The target was the Mu-like prophage protein gpG: MANIKVTVDDKAVSQRLQLLLQVVEKPRPLMLQVAETLHAQSMAMFEQQGFPANSWPSLRPSTIRSRSRAGHWPGKILQVTGRLAASVTPASGDDFAQIGSNLVYAAIQHLGGNIKRQGQVRLRTDRQGNLMKRGNLATFARRSHKQAVARAVNYSIVIRPRPFLPVTDNQQLNKPAFEAVMGVLNDAFMKSR

The starting design was a 63-residue minibinder: MEEIEVNKDKLYKAYNYDFFTVEQYIGPGGYIIFALDLSKEGLKKKAKELEEKEEKEEKEEKK

The two are predicted to dock like this:
């Protein structure tokens, strides 16, 4: 027989204890609901950042390709944001819920940071092979320049954070997501009575 | 069913700390995942604390 102590005068506390213990025993269905809740919160964050699902243009693929070929923005930005939003995936198990993205740049979009790259640039030269400079800065060669040299360069791209998962810098749920998750827990406790 | 009456700021800290652990995973491919792990030990600890309060109150009533 389990050693569960229940006092007569504090039924509300005893019921909460029993509901908490039921979550410990069979948490899997609850974790699925929590994961789906986290996913909904992530979608709301995209909308709050000015990328709501209904504000994305309903463009045909041929129109998007035409605008991209012509260099017309913001089609590429909306396409990248839509891909990021679509990549957000909930998952759950017996005692956990997950929200995340497997997209290559997901972490840097959420957290921000610096992307360090090595590349090659074509720099203009004179006929003797000396770099053409304006002050201390070498001049980039256009594709049509015949007098150019390829040089390896290291550069850094600064990415500002665009949080799209409902977790704060302190690895805590943001307030709306916490309240939504607690609502799911309260509903589950009421149903398990 | 009545909601549990706790200050929202205090409840936020209690559940985000006592009942869930948030973990961050960043992979070499640039992926990011947050996991909320249910703290069964935190739930059991809270239940034990409430049992100890009930025992103390029961003894004081018998005095």
């Amino acid at each position: 027989m389990a050693n569960i102590k229940v006092t007569v005068d504090d039924k509300a506390v005893s019921q909460r204890l029993q509901l908490l213990l039921q979550v410990v025993e069979k948490p899997r269905p609850l974790m699925l609901q929590v994961a789906e809740t986290l996913h909904a919160q992530s979608m709301a964050m995209f909308e709050q950042q000015g990328f709501p699902a209904n504000s994305w243009p309903s463009l045909r693929p041929s129109t998007i390709r035409s605008r991209s070929r012509a260099g017309h923005w913001p089609g590429k930005i909306l396409q990248v944001t839509g891909r990021l939003a679509a990549s957000v995936t909930p998952a759950s198990g017996d005692d956990f819920a997950q929200i995340g993205s497997n997209l290559v740049y997901a972490a840097i979009q959420h957290l921000g940071g610096n992307i360090k790259r090595q590349g090659q640039v074509r720099l203009r030269t004179d006929r003797q092979g000396n770099l053409m400079k304006r002050g201390n800065l070498a001049t980039f060669a256009r594709r049509s320049h015949k007098q150019a040299v390829a040089r390896a360069v290291n550069y850094s791209i600064v990415i500002r954070p665009r949080p799209f998962l409902p977790v704060t810098d302190n690895q805590q749920l943001n307030k709306p997501a916490f309240e939504a998750v607690m609502g799911v827990l309260n509903d589950a406790f009421m149903k398990s009575r | 069913m009545e909601e549990i009456e706790v200050n929202k700021d205090k409840l936020y800290k209690a559940y985000n700390y006592d009942f869930f652990t948030v973990e961050q995973y960043i992979g070499p491919g640039g992926y990011i995942i947050f996991a909320l792990d249910l703290s069964k030990e935190g739930l059991k600890k809270k239940a034990k604390e409430l049992e100890e309060k009930e025992e103390k109150e029961e003894k004081e009533e018998k005095k």

The site combined a target strand with nearby helices and loops. The binder's fourth strand made backbone hydrogen bonds to target Ala97, Ile99 and Ser101, while its helix rested against target Leu20 and Val24. All structures and binding effects here were computed rather than measured, and could be mistaken.

## Variant 1: Phe20Leu, Gly30Arg, Leu36Phe

Predicted binding after these swaps was worse than that of the starting design. Binder loop residue Phe20 had touched target Val181 and Leu185. On the binder's fourth strand, Gly30 had hydrogen-bonded to target Ala106 and Ala107, and Leu36 had met target Leu38 and Leu173. The variant could not be placed reliably, and no single swap could be blamed.

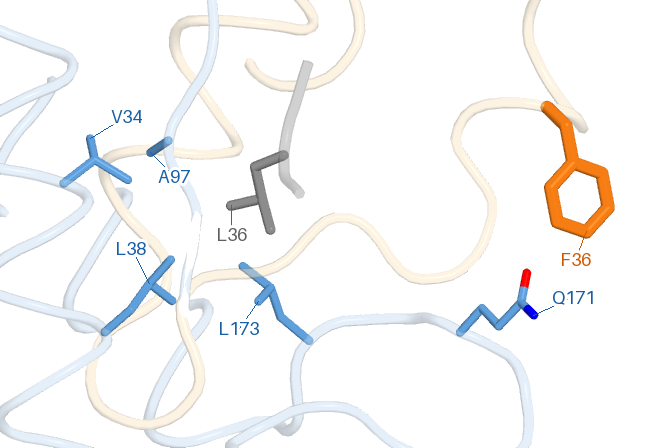
Leu36Phe overlaid on the earlier pose near target Leu38 and Leu173, with the old side chain gray, the new one orange and target residues blue. These views use one predicted model apiece and draw its polar contacts as dashes; the text follows the consensus of the predictions, so the two can differ.

## Variant 2: Ala47Ile

This helix swap underperformed the starting design in the predictions. Binder Ala47 had only grazed target Leu17. Isoleucine branches close to the backbone and may have fitted the helix awkwardly, but no dependable pose was available to check this.

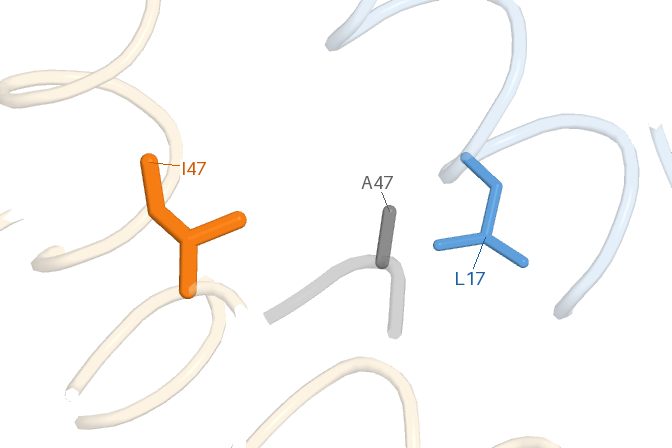
Ala47Ile overlaid on the earlier pose beside target Leu17.

## Variant 3: Ile26Trp, Gly30Lys, Ile32Leu

This mutant was expected to bind less tightly than the start. Binder Ile26 and Ile32, on the third and fourth strands, had shared target Ala107 and Leu111, close to the backbone bonds of binder Gly30. Added bulk may have disrupted that cluster, although the new arrangement was uncertain.

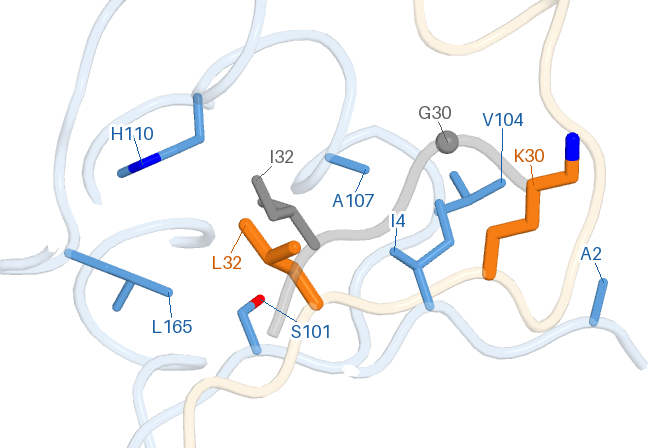
Ile32Leu and Gly30Lys with target Ser101, Ala107 and His110.

## Variant 4: Phe34Leu, Glu61Asp

Modelled binding was worse than at the start. Binder Phe34, on the fourth strand, had nestled against target His110, Leu165 and Val167, whereas binder Glu61, in the helix, had no lasting contact. Losing the ring seemed the likelier cause, but the swaps were not separated and gave no trustworthy pose.

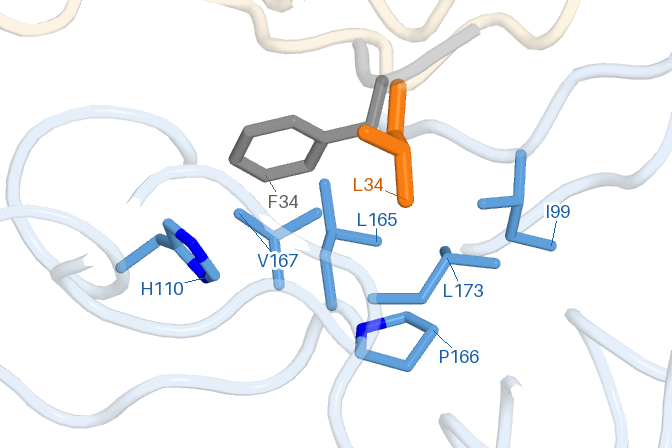
Phe34Leu with target His110, Leu165 and Val167.

## Variant 5: Leu38Tyr

The prediction placed this loop swap below the start. Binder Leu38 had touched target Val23 and Asp95 and hydrogen-bonded to the latter's backbone. Tyrosine's larger, polar-tipped ring may have been hard to accommodate, though its position remained unresolved.

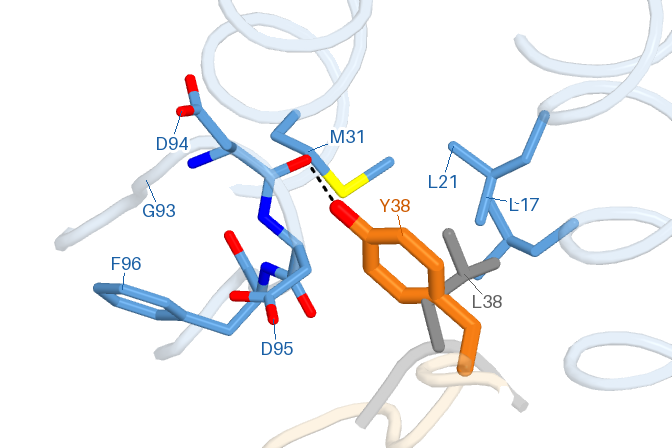
Leu38Tyr with target Met31, Asp95 and Phe96.

## Variant 6: Asn16Tyr, Gly30Arg, Ile33Thr

These strand swaps were predicted to loosen binding relative to the start. Binder Asn16 had leaned on target Phe178, and binder Ile33 on target Gln98. No convincing complex emerged. Every variant with a long, positive side chain replacing binder Gly30 had fared worse, but always alongside other swaps.

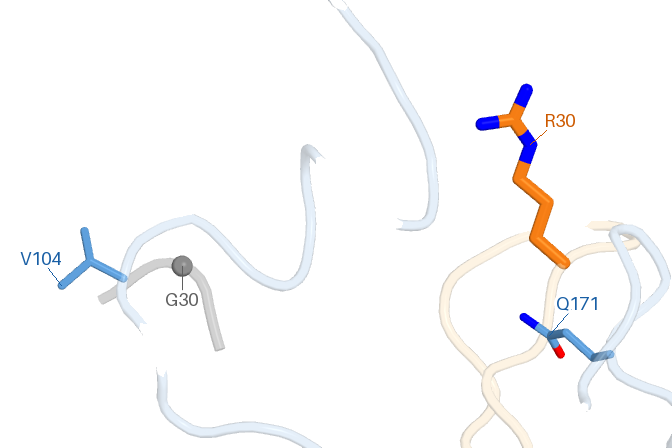
Gly30Arg overlaid on the earlier pose with target Val104 and Gln171.

## Variant 7: Leu36Glu

Computed binding after Leu36Glu was weaker than at the start. The binder's leucine had sat against nonpolar target Leu38 and Leu173. Burying a charge there would probably be costly, although the glutamate's contacts could not be established.

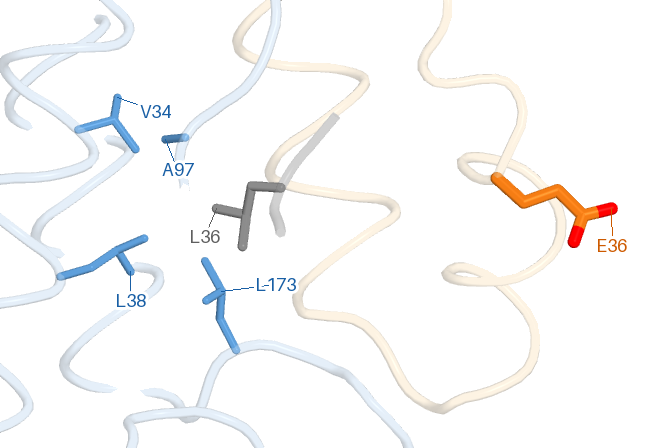
Leu36Glu overlaid on the earlier pose near target Val34, Leu38 and Leu173.

## Variant 8: Phe34Ile, Leu36Met

This pair trailed the start in predicted binding and gave no reliable pose. The original binder residues had paired with the backbones of target Ile99 and Ala97 while their side chains met largely nonpolar surfaces. Both replacements were also hydrophobic, suggesting that shape mattered too.

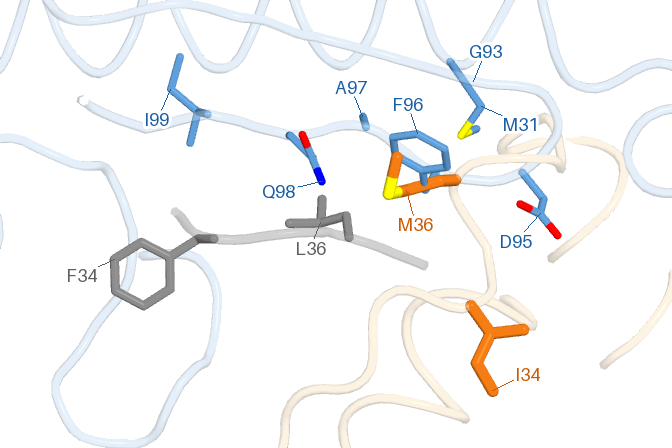
Phe34Ile and Leu36Met overlaid on the earlier pose with target Met31, Ala97 and Ile99.

## Variant 9: Ala47Phe

The Ala47Phe mutant was expected to bind far more tightly than the start. Where alanine had brushed target Leu17, the ring reached target Leu20, Val23, Val24 and Phe189. It apparently filled a hydrophobic space in a way that isoleucine could not. The pose also shifted: binder Glu2 gained target Tyr105, Ile115 and Arg117, while binder Asn16 left target Phe178. The swap was carried forward.

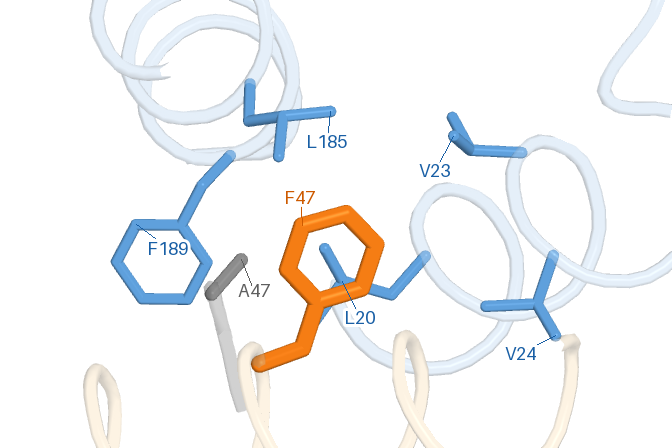
Ala47Phe with target Leu20, Val23, Val24 and Phe189, the old binder overlaid on the new pose.

## Variant 10: Asn16Lys, Glu51Met

Predicted binding after these swaps was better than that of the best design so far. In the binder's helix, Glu51 had touched target Phe189; methionine kept that contact and added target Leu17 and Leu20. Binder position 16 had no steady contact before or after. A flexible, nonpolar chain on a hydrophobic patch was a plausible explanation, though it was not tested alone. Both swaps were kept.

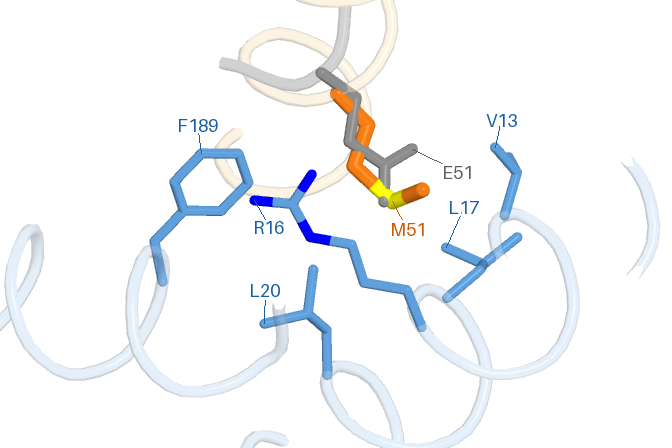
Glu51Met with target Leu17, Leu20 and Phe189.

## Variant 11: Lys10Arg, Ala35Ser, Glu58Gln

This set outperformed the best design so far in the predictions. Binder loop residue Lys10 had lacked a stable partner, but arginine lay against target Leu111 and formed a salt bridge with target Asp169. On the binder's fourth strand, Ser35 met target Gln98 more fully than alanine had, while helix position 58 still made no lasting contact. Binder Leu36 also traded target Leu38 and Leu173 for Val181. The salt bridge may have helped, but credit could not be divided. All three swaps were carried forward.

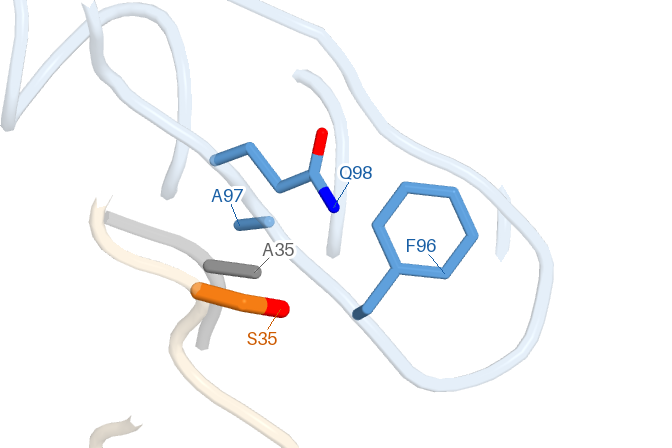
Ala35Ser with target Phe96, Ala97 and Gln98.

## Variant 12: Phe20Ile, Phe47Leu, Leu50Thr

This mutant was predicted to bind far less tightly than the best design so far. Binder Phe20 had engaged target Leu173, Phe178 and Met182, whereas isoleucine only skimmed target Val181 and Leu185. In the binder's helix, Leu47 retained only target Leu20, and Thr50 lost leucine's hold on target Asn186 and Phe189. Together, the smaller side chains probably left much hydrophobic surface uncovered.

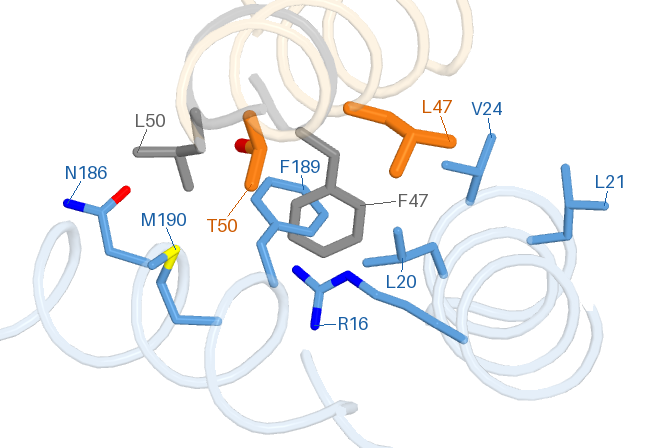
Phe47Leu and Leu50Thr with target Leu20, Val24, Asn186 and Phe189.

## Variant 13: Val22His

Modelled binding after Val22His was far worse than that of the best design so far. Valine, on the binder's third strand, had rested against target Gln171 and Leu173. Histidine instead hydrogen-bonded to the backbone of Gln171, and binder Lys13 and Tyr15 lost touch with that residue. The new bond and some gains along the fourth strand apparently could not offset the lost packing.

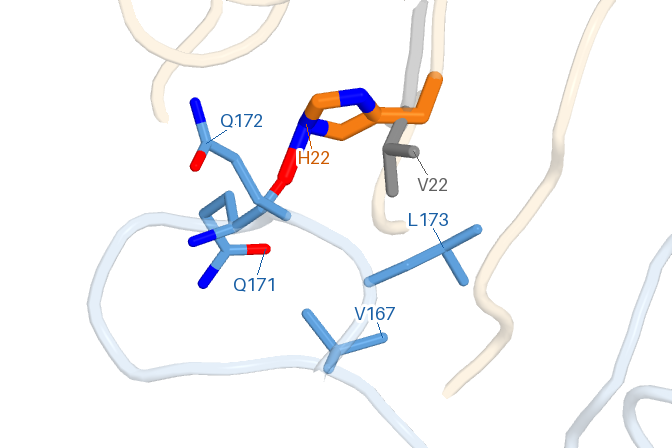
Val22His with target Gln171, Gln172 and Leu173.

## Variant 14: Ala14Ile, Leu36Phe

These swaps fell short of the best design so far in computed binding. On the binder's second strand, position 14 lost its faint contact with target Gln171. Binder Phe36 kept the backbone bond to target Ala97 and packed against target Leu38, Ala97 and Leu173 instead of Val181. Meanwhile, binder Phe20 lost target Leu173, Phe178 and Met182, so the new ring may have displaced it.

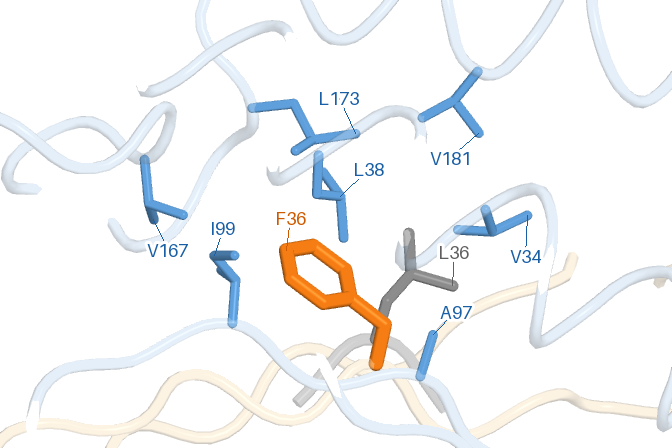
Leu36Phe with target Leu38, Ala97, Leu173 and Val181.

## Variant 15: Glu5Gln, Gln24Leu, Tyr31Leu

This mutant was expected to bind about as well as the best design so far. On the binder's first strand, Gln5 lost glutamate's salt bridge to target Lys116 and backbone bond to target Asn114. Binder Leu24 replaced a hydrogen bond to target Gln171 with packing, and binder Leu31 still touched target Asn102. Gains elsewhere, including a bond from binder Tyr15 to target Asn170, may have compensated. The swaps were not kept.

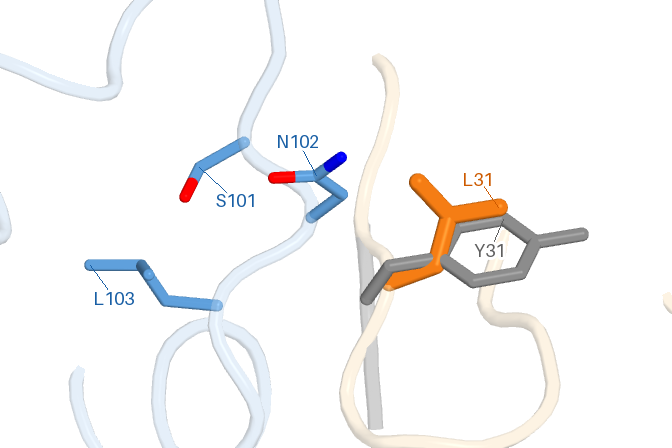
Tyr31Leu with target Ser101, Asn102 and Leu103.

## What the predictions favored

Variant 11 was the best overall, with predicted binding far better than at the start. It carried Lys10Arg, Asn16Lys, Ala35Ser, Ala47Phe, Glu51Met and Glu58Gln: MEEIEVNKDRLYKAYKYDFFTVEQYIGPGGYIIFSLDLSKEGLKKKFKELMEKEEKEQKEEKK

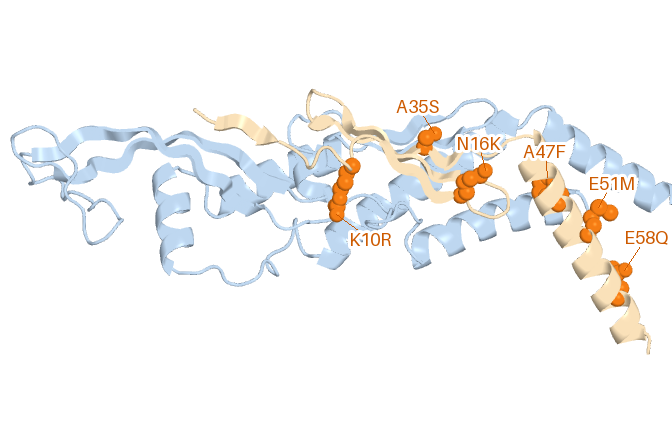
The final complex, with the target pale blue, the binder pale orange and side chains changed from the start as orange spheres.

The predictions favored a binder strand paired with the target's backbone and bearing well-fitted hydrophobic side chains: Ile32, Phe34 and Leu36. On the binder's helix, they most clearly favored phenylalanine at 47, accompanied by nonpolar Leu50 and Met51, to cover the patch around target Leu20 and Phe189. The binder's aromatic Phe20 and compact Val22 covered target Leu173, while its Arg10 supplied a positive charge for target Asp169.

Single swaps argued against isoleucine at binder position 47, glutamate at 36, tyrosine at 38 and especially histidine at 22. Combined swaps cautioned, less conclusively, against replacing binder Gly30, putting phenylalanine at 36, or removing the rings at 20 and 34.